# Recognizing a mixed acidic and nonpolar surface on a GNAT acetyltransferase

A surface that mixes carboxylates with hydrocarbon poses a double problem: a binder must cover the nonpolar groups without stranding the charges away from water. The site examined here is such a surface, on a GNAT family N-acetyltransferase from Pseudomonadota, and its partner is a helical minibinder of 68 residues.

Target sequence: MNISTRAAQLSDIDSIFDVRTSVVENHLSREEMQQMGINESVVADMIKQSRCAWVATVNDNVIGFSMILPDDGCLFAAFVLPEYEGRGIGRSLVQLAEHELFKHHEIAWLETDKNSRAAQFYVQLGWGNKKNINDTDIRLEKYRGV

Starting binder sequence: MDRRYRRALIFMRIARSLYRKPYEEAKERGTLKEFFLEVLRRYFKSDEEIYEFFDNAGLEALRSLEEE

Modelled complex:
Amino acid sequence: MNISTRAAQLSDIDSIFDVRTSVVENHLSREEMQQMGINESVVADMIKQSRCAWVATVNDNVIGFSMILPDDGCLFAAFVLPEYEGRGIGRSLVQLAEHELFKHHEIAWLETDKNSRAAQFYVQLGWGNKKNINDTDIRLEKYRGV
Amino acid sequence: MDRRYRRALIFMRIARSLYRKPYEEAKERGTLKEFFLEVLRRYFKSDEEIYEFFDNAGLEALRSLEEE
Repeated sequence: MNISTRAAQLSDIDSIFDVRTSVVENHLSREEMQQMGINESVVADMIKQSRCAWVATVNDNVIGFSMILPDDGCLFAAFVLPEYEGRGIGRSLVQLAEHELFKHHEIAWLETDKNSRAAQFYVQLGWGNKKNINDTDIRLEKYRGV
Repeated sequence: MDRRYRRALIFMRIARSLYRKPYEEAKERGTLKEFFLEVLRRYFKSDEEIYEFFDNAGLEALRSLEEE
């Protein structure tokens, strides 16, 4: 099985939404994302404006993605289809995101559920400096170059 | 409380990232609500959807964002 990663293109947007709506943990429907102000047009403008998203593919099928908010230094999203978890794909997608963030930021940040597998995953990748935001959410940070 | 607040905050961070310079100008002038309304109108067609962003939870998210 050959998995590759690359920068996301506008043609990947439907597949990105398919991945995002197919995960079990932290699941959101397309309707819930639209209510959050996240639709295809928003994501299209994000990708047009900057290198802010990456996809992982198997036989040209998108099976995972990551996204950043580049001006904010924020790792915004990283998701992999459940059947492809545990193969280092999430690590690869996050490493691409980190590389882009650290071009312009000394400190990258993210927010996640404090007790989730995602929080443990980011800690294993070297994210730390944990701060509680509320009863359920934490902020993690990572520094460039170490 | 948290779902509507988080939804508004996430959108506001996206809008800030997409439109950094207009965001910073609006922040300096104290007109951030007008800025976010303009961004919402680019992506949403109904006034009802826009008004949902600026209920109590949306106003709380705006205050939180201004302190970032």

All structures and binding outcomes here come from computation, not from measurement. Each variant is built on, and compared with, the best design so far, called the reference.

At the start, the binder's first helix lays Ile10, Ile14 and Leu18 over target residues that include Met36, Ile38, Met46 and Phe76, with arginines reaching to the target's Glu111 and Asp72. Binder Tyr43 and Phe44, at the end of helix 3 and in the following loop, meet the target between Gln34 and Asp45.

## Helix 1 and its flanking carboxylates

The first variant, R13Y+L18V+F44H, is predicted to bind worse than the starting design. Tyrosine at binder position 13 keeps the arginine's contact with the target's Trp109 and adds Leu69, but cannot form its salt bridge to Glu111. Val18 loses a backbone hydrogen bond to the target's Gln49, and His44 lets go of the target's Gln34 and Gly37. Any of these losses could contribute.

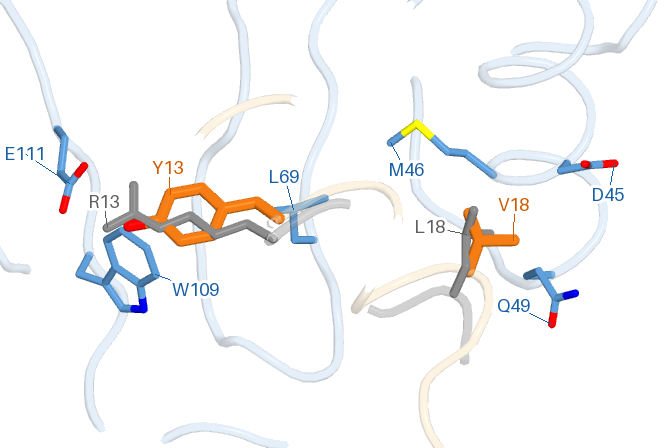
L18V and R13Y beside the target's Met46, Gln49, Trp109 and Glu111, with old side chains gray, new ones orange and target residues blue. Each close-up shows one of several predicted models, with close polar atoms joined by dashes; a bond that most other predictions lack is treated as absent in the text.

Predicted affinity after R3M+R13I+R20Y stands far below that of the reference. Binder Arg3 only grazes the target, but Arg13 and Arg20 form salt bridges with its Glu111 and Asp72. Their neutral replacements lie against the target's Asp72 and Asp71, respectively, without compensating the charge, a likely source of the penalty.

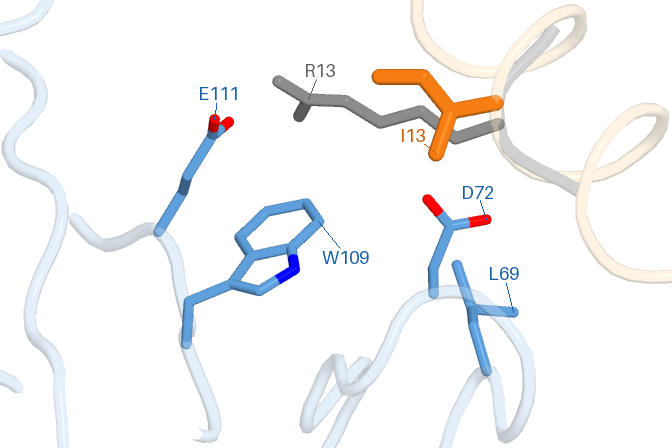
R13I with the target's Leu69, Asp72, Trp109 and Glu111.

For R13K+R16L+L18V, the computed result is much weaker binding. Lys13 keeps the positive charge but pairs with the target's Asp72, abandoning Trp109 and Glu111. Leu16 gives up the arginine's bridge to that same aspartate, and Val18 again lacks the bond to the target's Gln49. Neighboring nonpolar contacts also lapse. Charge alone may not suffice at position 13, where arginine's flat guanidinium suits an aromatic neighbor.

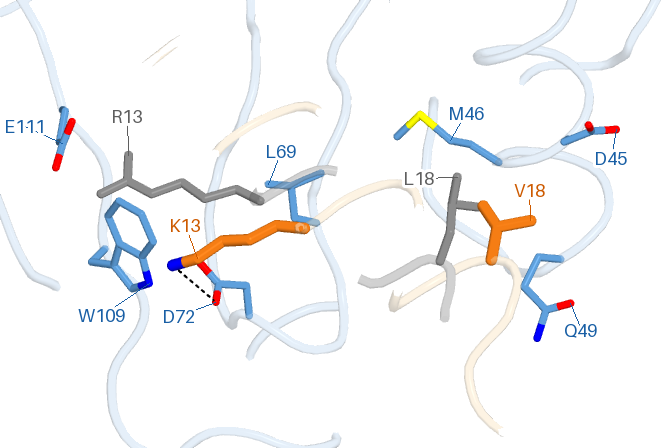
L18V and R13K with the target's Met46, Gln49, Asp72, Trp109 and Glu111.

The L18F+R20W+F44A variant binds worse in the model. Binder Phe18 reaches further, to the target's Cys52, Leu69 and Pro70, but loses the Gln49 hydrogen bond. Trp20 trades the salt bridge to target Asp72 for simple contact with Asp71, while Ala44 makes no lasting contact. The binder's Glu68 also approaches the like charge of the target's Glu111.

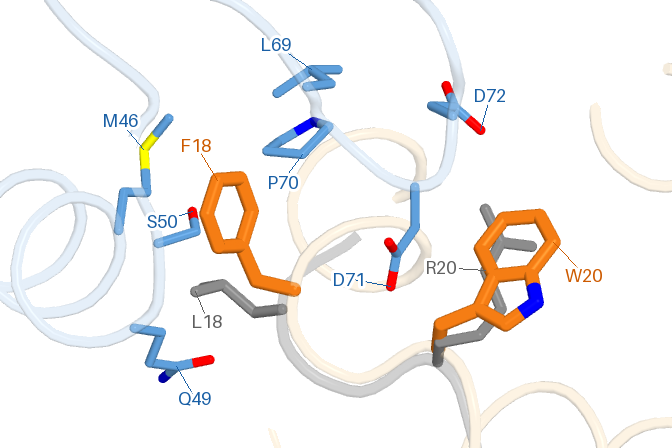
L18F and R20W with the target's Met46, Gln49, Leu69, Pro70, Asp71 and Asp72.

## Position 17 and the rim of the interface

Modelled affinity after S17N+L40A+K45E stands above that of the reference. Like serine, binder Asn17 touches the target's Leu69, but its longer amide side chain also hydrogen-bonds to the backbone of Asp71. Binder Glu45 meets the target's Gln34, where lysine had no stable partner, and position 40 stays out of contact. The binder's Arg20 gains a bridge to target Asp71, although Ile14 slips off target Met46. The added polar contacts plausibly help, but no mutation is tested alone. This variant becomes the reference.

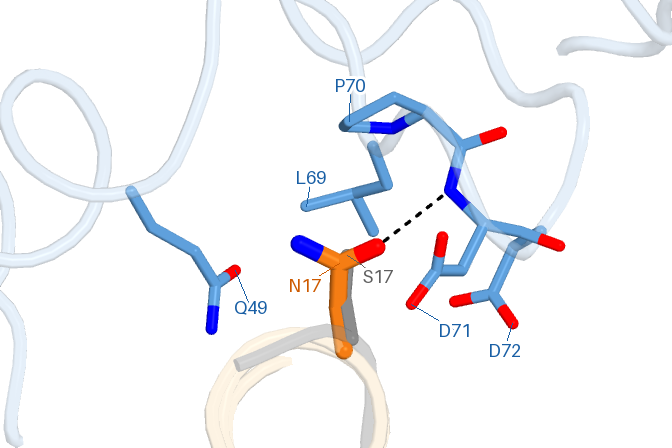
S17N with the target's Leu69, Pro70, Asp71 and Asp72.

Computation gives E28A+R42K+L59Q essentially unaltered binding. These positions, in binder helices 2, 3 and 5, make no persistent contact with the target before or after mutation, which probably explains the tolerance. The reference is unchanged.

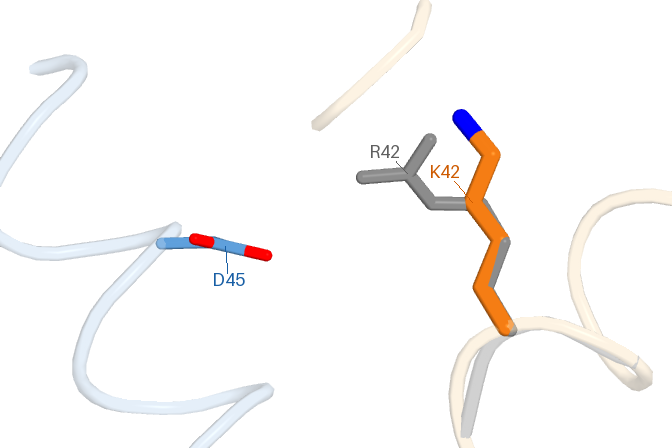
R42K near the target's Asp45.

## Around the target's Gly37

The R6G+F11D+E45P variant is predicted to bind far worse, and the model cannot place it on the target with confidence. In the reference, binder Arg6 now pairs with the target's Asp137, Phe11 covers Gly37 and Glu45 touches Gln34. Glycine removes a charge and tends to destabilize helices, aspartate replaces a nonpolar ring, and proline constrains the loop. These are possible causes only, since the new contacts are unknown.

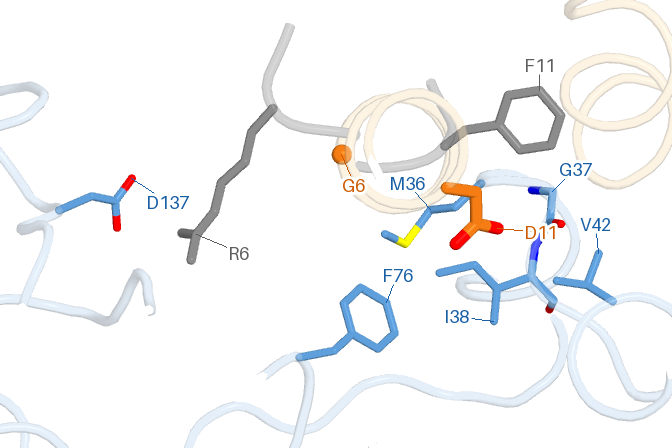
R6G and F11D, with the variant laid onto the earlier design's pose, near the target's Met36, Gly37, Phe76 and Asp137.

Expected affinity after R4K+R29N+R42K stands about level with that of the reference. Binder positions 4 and 29 remain out of contact, and Lys42 merely brushes the target's Asp45. Unlike the arginines that form salt bridges, these appear replaceable. None of the mutations is kept.

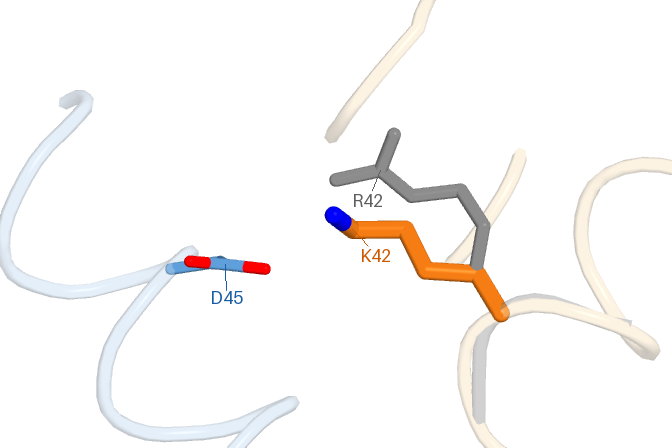
R42K and the target's Asp45.

With L18G+R42N+F44Y, computed binding is much weaker. Binder Gly18 retains the backbone bond to the target's Gln49 but has no side chain to cover Asp45 and Met46. Tyr44 exchanges nonpolar contact with the target's Met36 and Gly37 for hydrogen bonds to the backbone of Gln34 and Gln35, while Asn42 contacts nothing steadily. Binder Arg7 also loses its bridge to target Glu32. The new polar contacts seem a poor substitute for the lost packing.

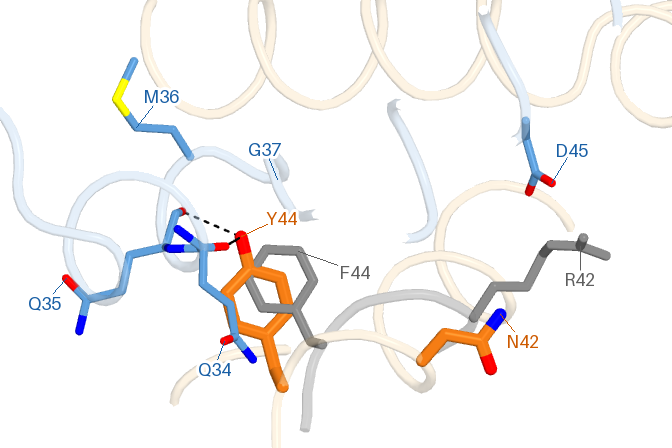
F44Y and R42N with the target's Gln34, Gln35, Met36, Gly37 and Asp45.

## The binder's body behind the contact face

The R42K+F54M+A57G variant binds better in the model. None of these residues, in helix 3, helix 4 and the loop beyond it, holds a lasting target contact before or after. Elsewhere, binder Ile14 regains the target's Met46, while Ile10 loses target Met36 and Tyr43 loses a backbone bond to target Gln34. The contacts do not clearly explain the gain. Because R42K has appeared in neutral variants, an indirect effect of F54M or A57G is plausible but unproven. All three mutations pass into the new reference.

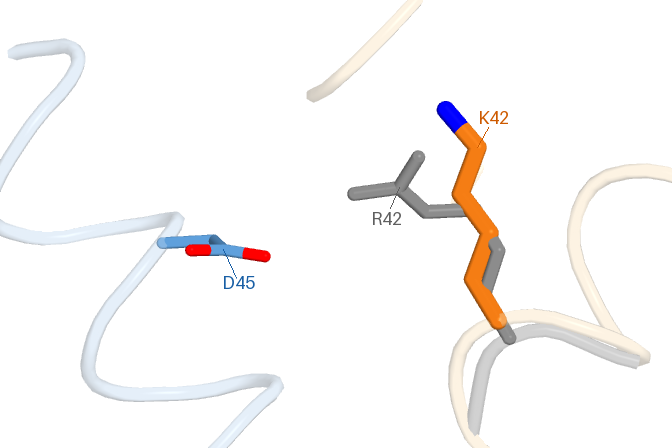
R42K beside the target's Asp45.

Predicted affinity after K21E+F53V+L62I stands below that of the reference. Binder Phe53 skims the target's Gln35 and Met36, whereas valine skims only Gln35. Positions 21 and 62 stay clear of the target, yet Ile14 again loses target Met46. Altered packing within the binder, or added negative charge near an acidic site, could be responsible.

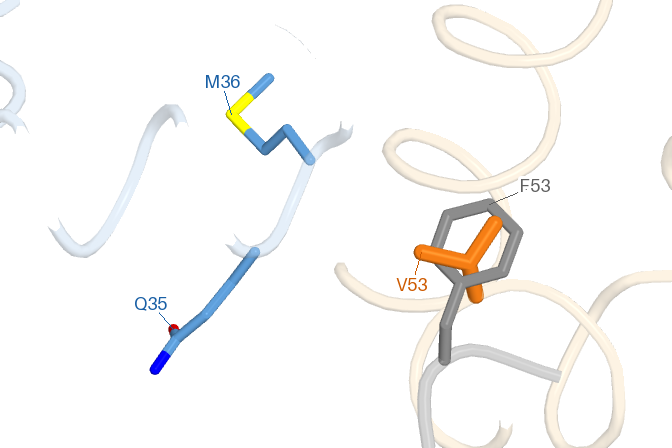
F53V with the target's Gln35 and Met36.

## The ends of helix 1 and the loop after helix 3

For R6Y+N17K+F44N, the computation returns much weaker binding. Binder Tyr6 forfeits the salt bridge to the target's Asp137, and Asn44 only grazes the stretch that phenylalanine covered. Lys17 finds hydrogen bonds to the target's Met46 backbone, Gln49 and Ser50, but abandons asparagine's bonds to Asp71 and Asp72. A richer set of contacts at one position does not guarantee a better predicted interface.

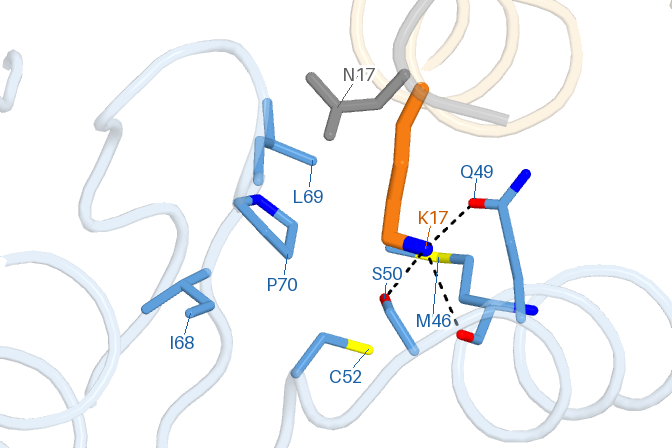
N17K with the target's Met46, Gln49, Ser50, Cys52, Leu69 and Pro70.

The Y5F+K21E+F44M variant is expected to bind worse. Binder Met44 keeps contact with the target's Gly37 but not Met36, suggesting that a flexible chain covers this patch less well than a ring. Positions 5 and 21 have no steady partners. Binder Ile10 regains target Met36 while Ile14 loses Met46, as in the earlier K21E variant, so the glutamate may share responsibility.

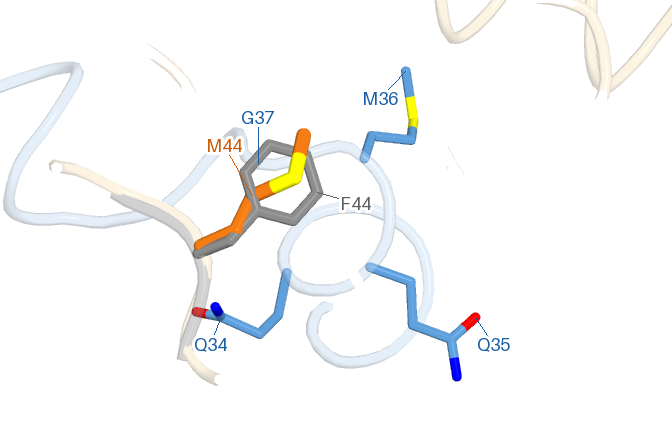
F44M with the target's Gln34, Gln35, Met36 and Gly37.

Modelled affinity after R6L+F11Y+E45D stands below that of the reference. Binder Tyr11 still covers the target's Gly37, and the binder's new Asp45 still meets target Gln34. Leu6 touches the target's Asp137 but cannot pair with its charge, making the missing salt bridge the most evident explanation.

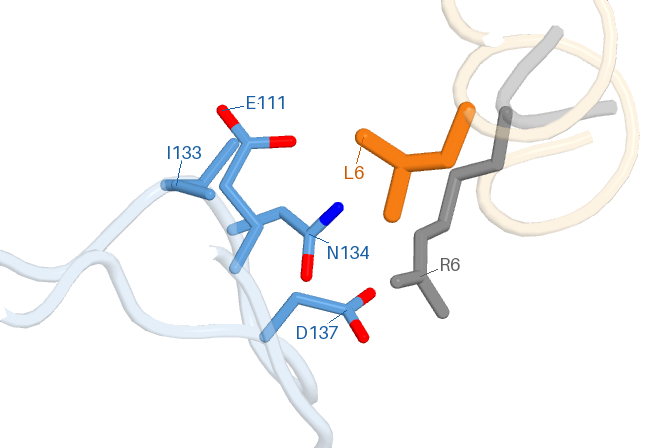
R6L with the target's Glu111, Ile133, Asn134 and Asp137.

## The nonpolar center and its charged border

The computed outcome for I14M+R16A+E45G is weaker binding. Binder Met14 touches the same target residues as isoleucine: Ile38, Val42, Met46 and Phe76. Ala16, however, loses the salt bridge to the target's Asp72, and Gly45 keeps only slight contact with target Gln34. The visible losses are at the border, although methionine's flexibility could also carry a cost.

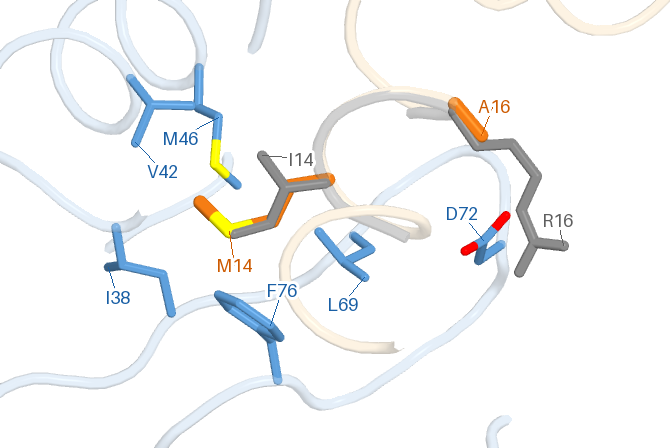
I14M and R16A with the target's Ile38, Val42, Met46, Asp72 and Phe76.

The R6E+R7H+L18E variant is predicted to bind far worse. Binder Glu6 turns attraction to the target's Asp137 into repulsion. His7 touches the target's Leu28 and Met36 but loses the bridge to Glu32. Glu18 puts a carboxylate against the target's Met46 and gives up Asp45 and Gln49, while binder Ile14 and Tyr43 also shed contacts. All three mutations make the binder more negative, which probably suits this acidic surface poorly.

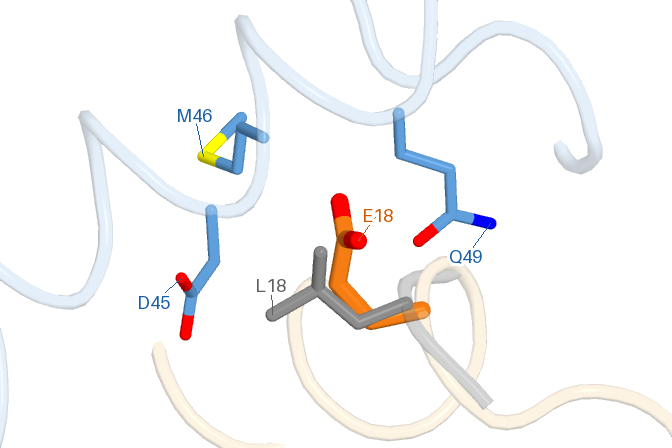
L18E with the target's Asp45, Met46 and Gln49.

Expected affinity after N17H+F44E+E45P stands far below that of the reference. Binder His17 hydrogen-bonds to the target's Ser50 and Asp71 but loses Leu69 and Asp72. Glu44 makes a backbone bond to target Gln34 in place of covering Met36 and Gly37, and Pro45 shifts onto Gly37. Binder Lys42 gains a salt bridge to target Asp45 as Tyr43 leaves it. The rearranged loop apparently cannot make up for the lost contacts.

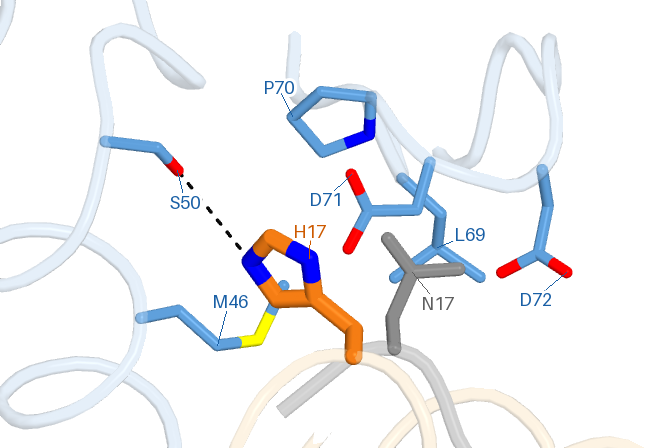
N17H with the target's Ser50, Leu69, Pro70, Asp71 and Asp72.

For R7W+F11Y+R20Y, computed binding is much weaker. Binder Trp7 rests against the target's Leu28 and Met36, and Tyr11 preserves contact with Gly37, while Tyr20 hardly reaches Asp71. The salt bridges to the target's Glu32 and Asp72 from positions 7 and 20 vanish. As before, aromatic bulk appears unable to replace charge pairing.

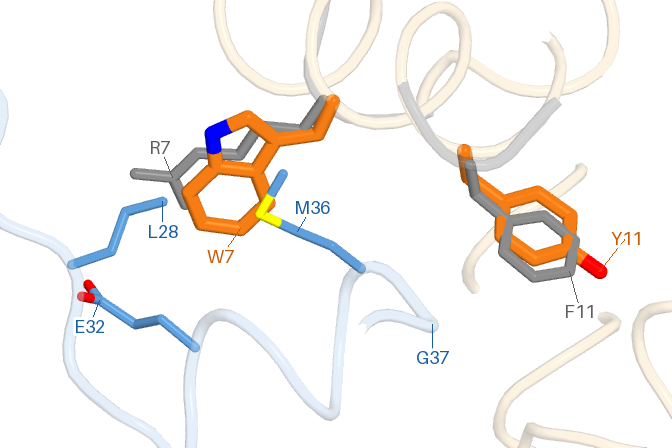
R7W and F11Y with the target's Leu28, Glu32, Met36 and Gly37.

## The interface as a whole

The best design overall carries S17N+L40A+K45E together with R42K+F54M+A57G. It is predicted to bind far better than the starting design, and its interface is modelled with confidence.

Final binder sequence: MDRRYRRALIFMRIARNLYRKPYEEAKERGTLKEFFLEVARKYFESDEEIYEFMDNGGLEALRSLEEE

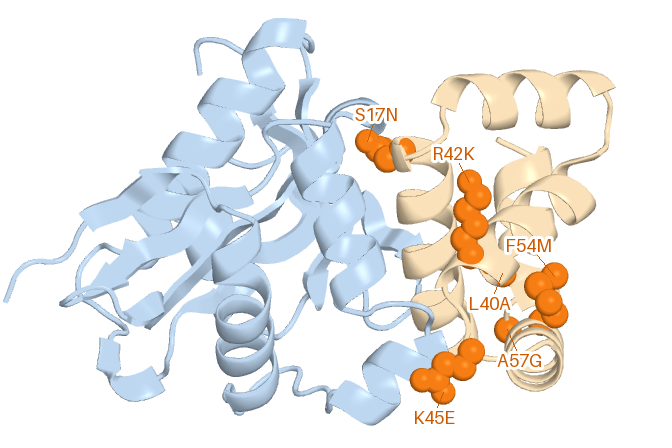
The final complex, with the target pale blue, the binder pale orange and side chains that differ from the start shown as orange spheres.

The predictions favor a nonpolar center bordered by positive charge, although most positions are changed only in combination. At the center, binder Ile10 and Ile14 together cover the target's Ile38, Val42, Met46 and Phe76. Leucine suits position 18, against the target's Asp45 and Met46, while Phe11 and Phe44 cover the region around its Gly37. Binder Tyr43, never varied, lies along the target's Ser41 and Val42 and hydrogen-bonds to Asn39 and Asp45.

Around that center, the predictions favor arginine at binder position 6 for the target's Asp137, at 7 for Glu32, at 13 for Glu111 and Trp109, and at 16 and 20 for Asp72. A compact amide suits position 17, where asparagine bonds to the target's Asp71 and Asp72, and glutamate at position 45 supplies contact with the target's Gln34.

The changes to avoid, on these predictions, are neutralizing or reversing the paired arginines, putting acids at positions 11, 18 or 44, shrinking Leu18, and replacing Phe44, even with residues that offer new hydrogen bonds. Positions away from the target allow more freedom, but some combinations there shift predicted binding in either direction.